Scientist: How does a small protein grip a site that combines the polar backbone of a strand edge, scattered charges and greasy patches between helices and strands? The target is a DUF3710 domain-containing protein from Micrococcaceae.

Its sequence is: MALFGQRKKKTTTEAGATVDAAPTSGPTSAPTEQASPEWDRSGGPFDAAEKTASEGYLDFGGFQVLAPEGSHVRLDVDQAADTIVAATIDIGASSLQIQAFAAPKSSGLWDEIRGQIQESVAGQGGSSEVIEGDFGVELFVKLPVTSQDGSLGYRSARFLGVDGPRWFVRGVLGGPAATDEREAAPLVDVFRSIIVVRGDAAMPPKELLTLRVPEGAQTV

The starting minibinder, 64 residues long, is: MTILEKIIELMKKAIQNDAEVKVKTKDGKIYHIEIIWPFKSFSFNLNERYGNAIELPLLLGEER

This is the structural model for those sequences.
């Protein structure tokens, strides 16, 4: 009887059998699925409508960042375009490179950009792995490098991506922070501190938000 | 004012206020400027142009 063969859920009901009034105890959590709640943006990075910068923030225009004392700030300048293409915060041997992009109101960019990065990494002979991290879905990347003396190795990077209102912000952890949670912690806190200033101007999707040299660069 | 002109203004102010300034050259061109204050430092990587901004981290495996 009963047996075939298909849906396994069909159970033969035992009518009149002893009804199990036993307590439903059990250490087993039945509908457990996620090890943790779905990540959200409530703890940062923020939109400018959600948070105002406090003391210690550096204002790069398109975003503002709480740079801890003793950190080093690097700006990558494209002279032909007369633009700042990224801001990087260094703590020790570790780094966090920050870029922010215009995004459509109707969709985020991280899923698409993550796929683009994975394809580019593969095309360079590297590897990538999707992980769940401090900001939801993240990308762990290894890229082959050749030293000046010809020796072969890898550099690791951890890509953080967060979609917000009409913007996307990305952080890239490098150095020890890419692989060591203790080394990552202070830079993860920097990424949480970011306030993205999208503004009202129309921008093509995936265009970099405009950056400027912060006033803190002039005086200590 | 261009970004380079802004950086030059920052260097002048830094020298007037006794900050340390470091400049790196390669093939006769300045490619890096660093301004060092007691509690924070700033540097500028000067490139003639960058390519795709989305893939920038994959192209820049350089020193700090």
């Amino acid at each position: 009887m009963a047996l075939f063969g298909q849906r396994k859920k069909k159970t033969t009901t035992e009518a009149g059998a002893t009804v199990d009034a036993a307590p439903t105890s059990g250490p087993t959590s039945a509908p457990t699925e996620q090890a943790s709640p779905e990540w959200d943006r409530s703890g940062g990075p923020f939109d400018a409508a959600e948070k105002t910068a406090s003391e210690g923030y550096l204002d790069f225009g398109g975003f503002q960042v709480l740079a801890p004392e003793g950190s080093h700030v690097r700006l990558d300048v494209d002279q032909a375009a007369d633009t700042i293409v990224a801001a990087t915060i260094d703590i020790g041997a570790s780094s966090l490179q920050i870029q922010a992009f215009a995004a459509p109101k109707s969709s985020g960019l991280w899923d698409e950009i993550r796929g683009q990065i994975q394809e580019s990494v593969a095309g360079q002979g590297g590897s990538s792995e999707v992980i769940e991290g401090d900001f939801g879905v993240e990308l762990f990347v290894k890229l082959p490098v050749t030293s000046q003396d010809g020796s072969l190795g890898y550099r690791s990077a951890r890509f953080l991506g967060v979609d917000g209102p009409r913007w996307f912000v990305r952080g890239v952890l490098g150095g020890p922070a890419a692989t060591d949670e203790r080394e990552a912690a202070p830079l993860v806190d920097v990424f949480r501190s970011i306030i993205v200033v999208r503004g009202d101007a129309a921008m093509p999707p995936k265009e970099l938000l405009t950056l400027r040299v912060p006033e803190g660069a002039q005086t200590v | 004012m261009t970004i380079l002109e802004k950086i030059i203004e920052l260097m002048k102010k830094a020298i007037q206020n006794d900050a340390e300034v470091k400049v790196k050259t390669k093939d006769g061109k300045i490619y890096h400027i660093e301004i060092i204050w007691p509690f924070k430092s700033f540097s500028f990587n000067l490139n003639e142009r960058y390519g795709n901004a989305i893939e920038l981290p994959l192209l820049l495996g350089e020193e700090r």

Colleague: It has to replace water's hydrogen bonds while covering nonpolar surface. Here the binder's third strand pairs with the target strand around Val73 to Val77, and its second helix lies against target Phe101, Ile113 and Phe159. Every structure and outcome we discuss is computed, with no assay behind it.

Scientist: What happens when the binder takes W37Y in its second strand and F39N in the following loop?

Colleague: This mutant is predicted to bind more tightly and becomes the running best. Both old rings lean on target Val220. Tyr37 instead hydrogen-bonds to the target's Ala217 backbone, while Asn39 meets Glu69 and keeps the backbone bond to Gly70. Polar groups may suit this margin, though either swap could be responsible.

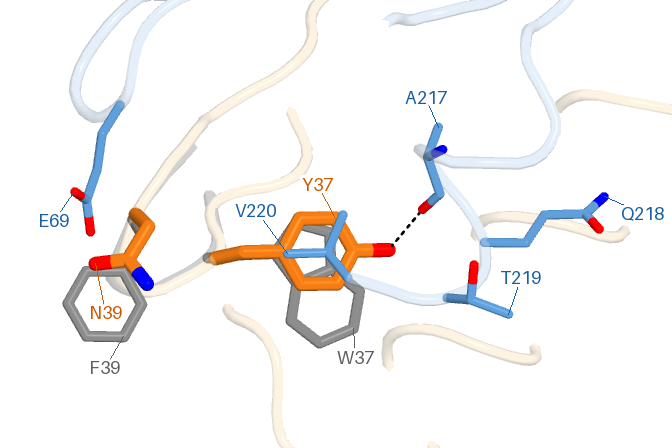
W37Y and F39N near target Glu69, Ala217 and Val220, with old side chains gray, new ones orange and target residues blue. Only one of the repeated predictions is pictured each time, with dashes for its possible hydrogen bonds; the text counts only contacts that most of the models share.

Scientist: And Y37I with F42M, in the third strand?

Colleague: That scores below the running best. Ile37 touches target Val220 but has no hydroxyl for Ala217. Met42 keeps target Val73 and Ala217, exchanging Leu58 for Pro214. A flexible chain may fill that space less well than a ring.

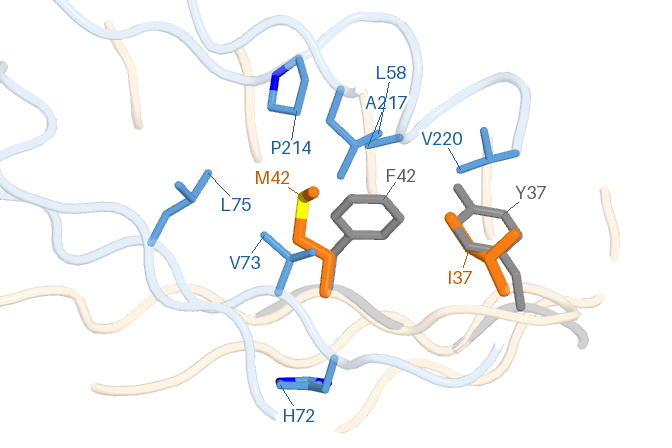
Y37I and F42M near target Val73, Pro214, Ala217 and Val220.

Scientist: What about Y37R and F42V?

Colleague: The mutant is predicted to bind far worse. It has no reliable docked arrangement, so new contacts can't be read. Losing both the tyrosine's hydrogen bond and the phenylalanine's bulk is a plausible cause.

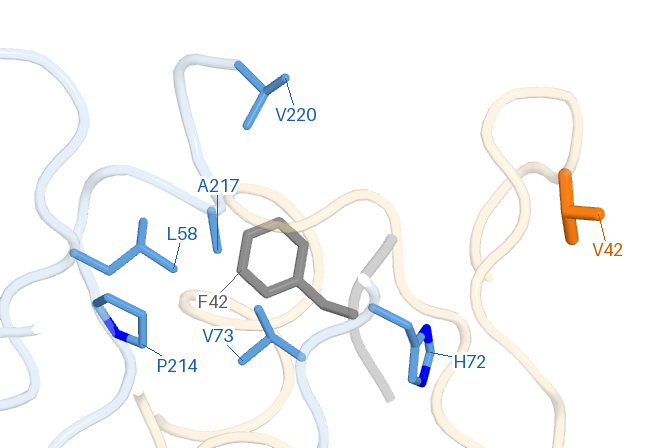
F42V laid onto the earlier design's pose, near target Leu58, Val73 and Ala217.

Scientist: Suppose the third strand takes K40Q, S43V and N47A, and the second helix A53L.

Colleague: It scores about level, so the running best stays. Gln40 loses lysine's bond to the target's Ala67 backbone, Val43 gives up a bond to His72 and touches Arg74, and Leu53 adds contact with Val85. Binder Val43 and Ala47 preserve the strand pairing, which uses backbone atoms.

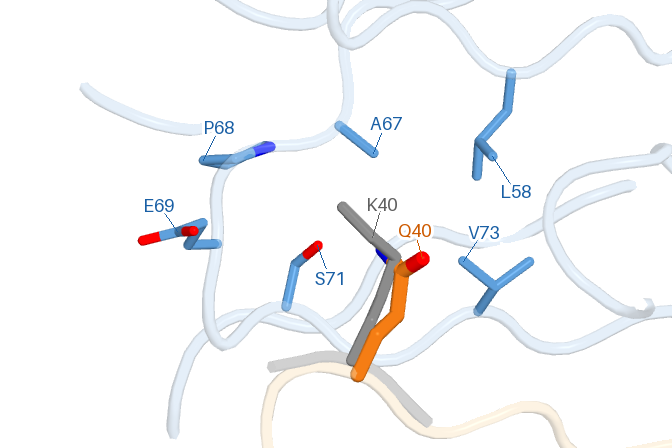
K40Q near target Ala67, Pro68 and Val73.

Scientist: How about E34M in the second strand and E55R in the second helix?

Colleague: Predicted binding is essentially unchanged. Met34 rests against target His72 as glutamate does. Arg55 leaves target Ser120 and only grazes Arg170, so this design seems able to spare that contact.

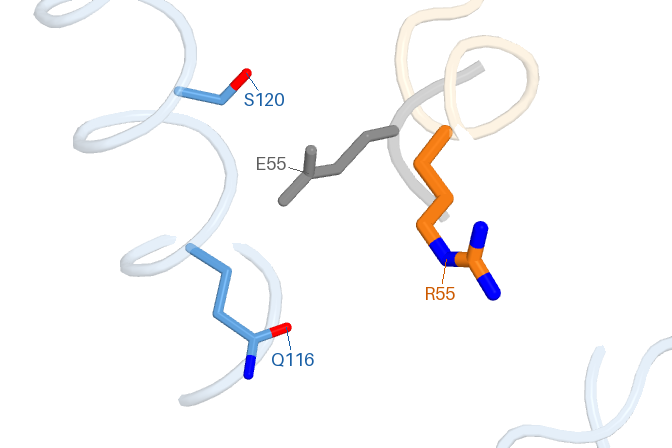
E55R near target Gln116 and Ser120.

Scientist: And R49W, in the loop after the third strand, with L59Q in the second helix?

Colleague: The two are computed to be neutral together. Arg49 and Trp49 both just brush target Asp78, and Gln59 loses leucine's faint contact with target Arg155. Neither position has much grip to lose.

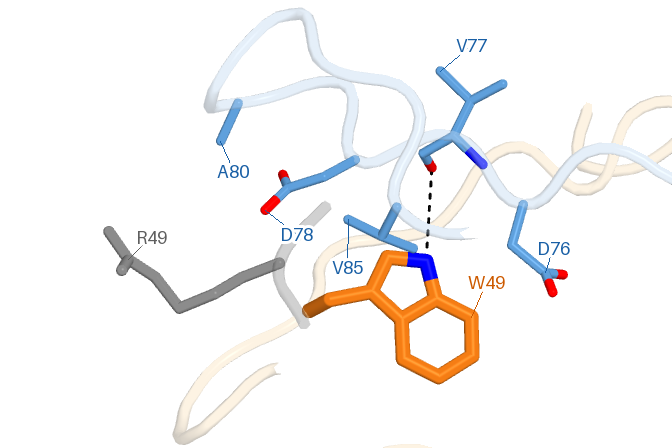
R49W near target Asp78 and Ala80.

Scientist: What do S41Y in the third strand and Y50W in the following loop do?

Colleague: This mutant is predicted to bind more weakly. Tyr41 lies against target His72 without serine's hydrogen bonds to it. Trp50 still covers target Asp76, Asp78 and Val85, but trades a bond to Asp76 for one to the Val77 backbone. The larger rings may fit awkwardly.

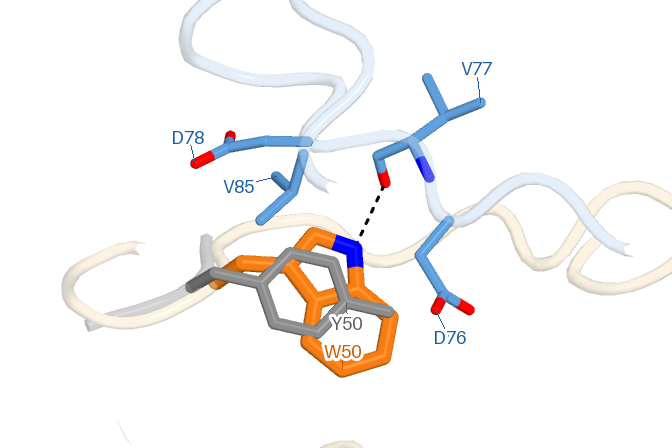
Y50W near target Asp76, Val77, Asp78 and Val85.

Scientist: Take S41T with G61M, in the second helix.

Colleague: It scores above the running best and replaces it. Thr41 exchanges hydrogen bonds to target His72 for close contact. Where glycine hardly reaches target Arg155, Met61 spreads across Leu143, Arg155, Ser156 and Ala157. The added burial could help, but the swaps aren't separated.

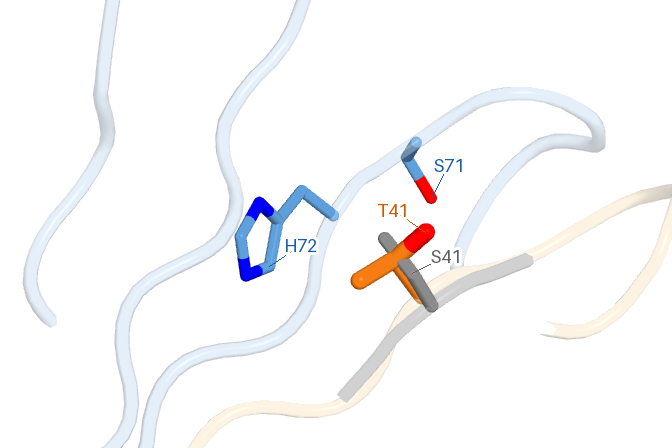
S41T beside target Ser71 and His72.

Scientist: What of K40R and L46I in the third strand, Y50I in the loop and L56F in the second helix?

Colleague: The set is computed to be favorable and is carried forward. Arg40 keeps lysine's bonds to the target backbone at Ala67 and Pro68, adding a bond to Ser71 and contact with target Leu58. Guanidinium's extra donors may suit that loop. Ile46 retains target Val77 and Gln79, Ile50 stays against Asp76 without tyrosine's hydrogen bond, and Phe56 extends from Val85 to Asp76 and Ala86. The credit belongs to the group.

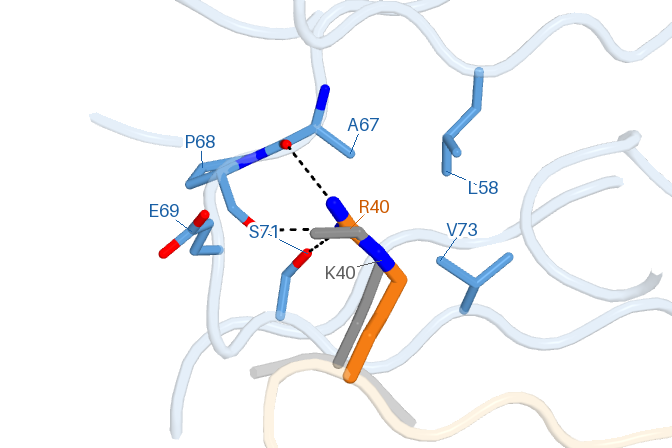
K40R near target Leu58, Ala67, Pro68 and Ser71.

Scientist: Now F42V, with I54Q, E55R and L58R in the second helix?

Colleague: That is predicted to bind worse, and the binder shifts. Val42 only skims target Val73 and Ala217. Gln54 abandons target Phe101 and Ile113, Arg55 loses bonds to Gln116 and Ser120, and Arg58 leaves Ile117, Val121 and Leu143. Polar groups probably sit poorly on this greasy surface.

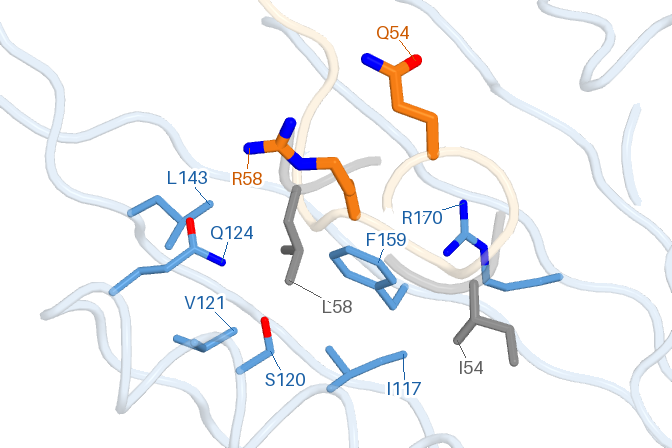
L58R and I54Q near target Ile117, Val121, Leu143 and Arg170.

Scientist: And T2S at the binder's N-terminus, together with R40K, T41S and E55R?

Colleague: The combination is computed to be unfavorable. Ser2 slips from target Asp82, Lys40 retains just the Ala67 bond, and Arg55 finds no lasting partner. Ser41 regains hydrogen bonds to target His72, apparently too little to compensate.

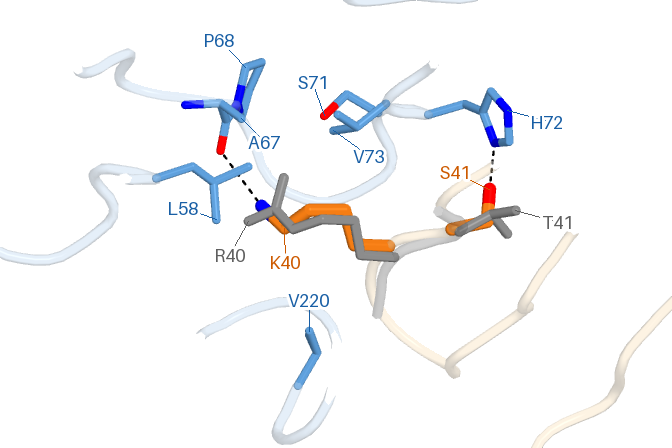
R40K and T41S near target Ala67, Pro68, Ser71 and His72.

Scientist: What if R40K comes with L58F?

Colleague: That mutant scores below the running best. Lys40 lacks arginine's contacts with target Ser71 and Leu58. Binder Phe58 keeps target Val121 and Leu143 but moves from Ile117 toward Ser120 and Phe159, and binder Glu55 loses its bond to Gln116. The ring may disturb the helix, or the lysine may carry the cost.

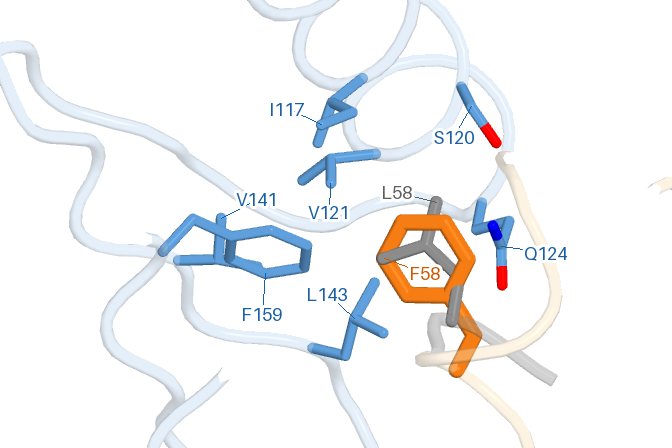
L58F among target Ile117, Val121, Leu143 and Phe159.

Scientist: How do N47H and E48P fare, where the third strand ends?

Colleague: They leave predicted binding about the same. His47 trades asparagine's extra bond to the target's Val77 backbone for one to Asp76. Backbone pairing with target Val77, Gln79 and Ala80 survives, which may explain the tolerance.

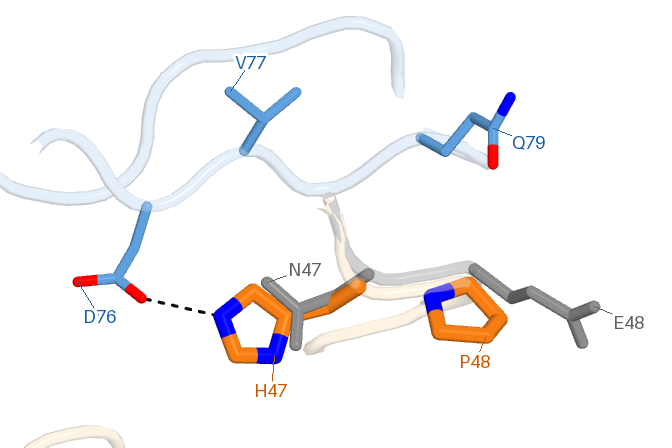
N47H and E48P near target Asp76, Val77 and Gln79.

Scientist: And E48P alongside I54L?

Colleague: Here the mutant is predicted to bind more weakly, in a shifted pose. Pro48 touches target Asp76 and loses the Ala80 bond. Leu54 gives up target Phe101, Lys206 and Arg170, and scarcely reaches Ile113. Since proline is tolerated beside His47, I suspect isoleucine's branching matters.

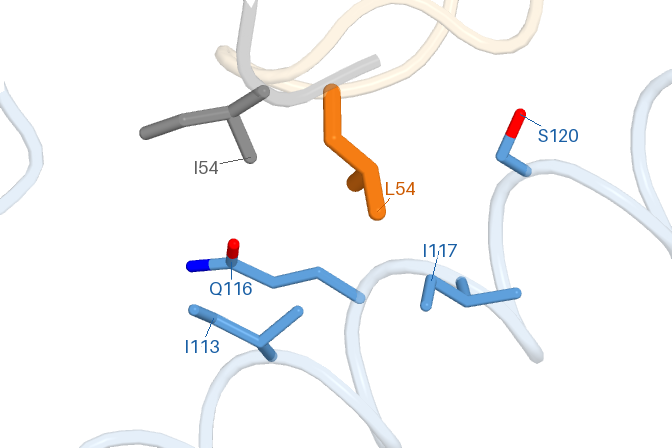
I54L near target Ile113 and Gln116, with the old binder laid onto the new pose.

Scientist: What about I36T in the second strand and S43Q in the third?

Colleague: The pair scores level with the running best. Neither Ile36 nor Thr36 holds the target. Gln43 moves from target His72 to Arg74 with its backbone pairing intact, much as valine does.

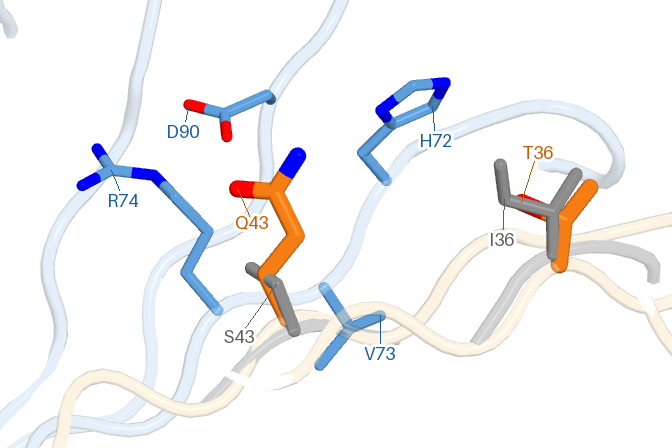
I36T and S43Q, with target His72, Val73, Arg74 and Asp90.

Scientist: And T41S with R64E, at the binder's C-terminus?

Colleague: No real change in binding is predicted. Ser41 hydrogen-bonds to target His72, where threonine rests against it. Glu64 removes a like-charge pairing with target Arg155 but hardly contacts it, perhaps explaining the lack of gain.

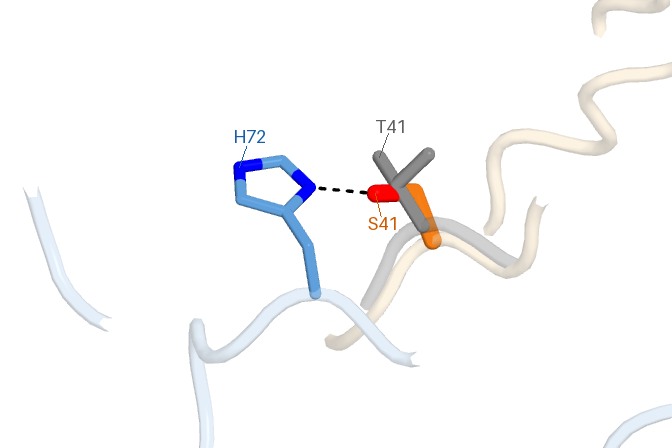
T41S beside target His72.

Scientist: What follows from L10E in the first helix plus M61G?

Colleague: That is computed to be roughly neutral. Glu10 leaves target Gln218, and Gly61 sheds all of methionine's contacts, including target Val141 and Leu143. The backbone of binder Pro57 and Leu59 picks up bonds to target Arg155, possibly compensating. Methionine therefore looks dispensable here.

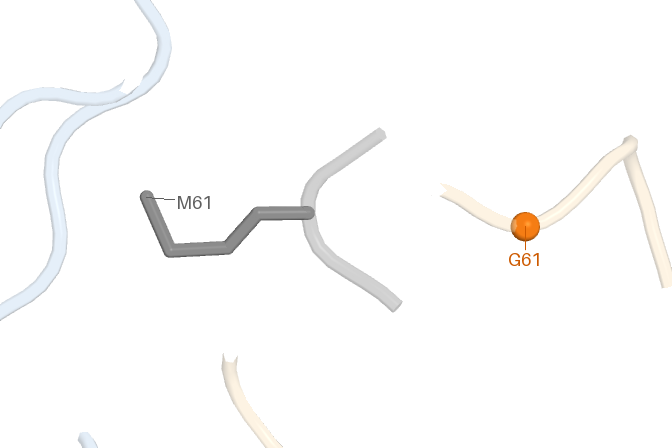
M61G with the old binder laid onto the new pose, and no target residue close enough to draw.

Scientist: And A53G with E55I, both in the second helix?

Colleague: This mutant is predicted to bind worse. Gly53 loses target Gln99 and Leu208, while Ile55 replaces hydrogen bonds to Gln116 and Ser120 with contact along Ile113, Gln116 and Ile117. Glycine may loosen the helix, though neither swap is isolated.

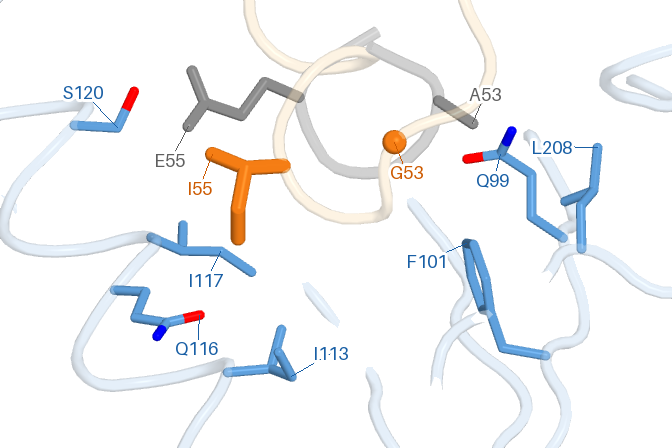
A53G and E55I near target Gln99, Gln116, Ser120 and Leu208.

Scientist: Which design comes out on top?

Colleague: The one carrying W37Y, F39N, K40R, S41T, L46I, Y50I, L56F and G61M. It is predicted to bind far better than the start, with a confidently modelled interface.

Its sequence is: MTILEKIIELMKKAIQNDAEVKVKTKDGKIYHIEIIYPNRTFSFNINERIGNAIEFPLLLMEER

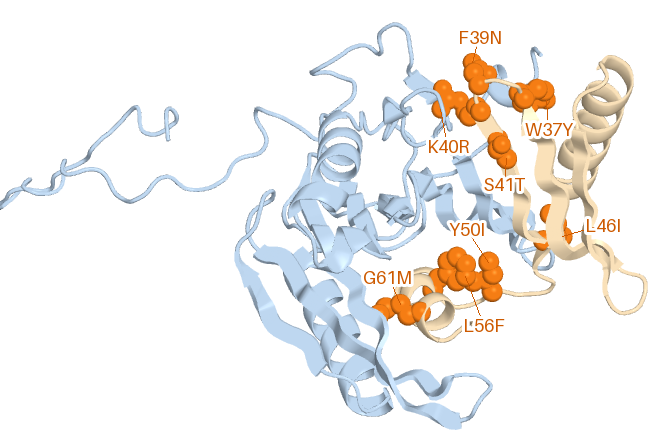
The final complex, with the target pale blue, the binder pale orange and side chains that differ from the start as orange spheres.

Scientist: So what does this target want from a binder?

Colleague: The predictions favor a strand, binder positions 41 to 47, paired with the target's edge from Val73 to Gln79. Along it they favor Phe42 against target Val73 and Ala217, a small hydroxyl side chain at binder position 41, and Arg40 donating hydrogen bonds to the target loop. Binder Tyr37 belongs to the favored set too. Binder Ile3 and Phe44 supply nonpolar contact throughout, though no swap tests them.

In the second helix they favor Ala53, Ile54 against target Phe101 and Ile113, Phe56 over Val85, and binder Leu58 against Ile117, Val121 and Leu143, with binder Pro57 unchanged beside target Phe159. Binder positions 43, 47, 49 and 64 look permissive.

The things to avoid, all inferred from combined swaps, are losing the ring at binder position 42, enlarging 41 and 50 together, putting glycine at 53, and placing polar or differently shaped side chains at 54 and 58.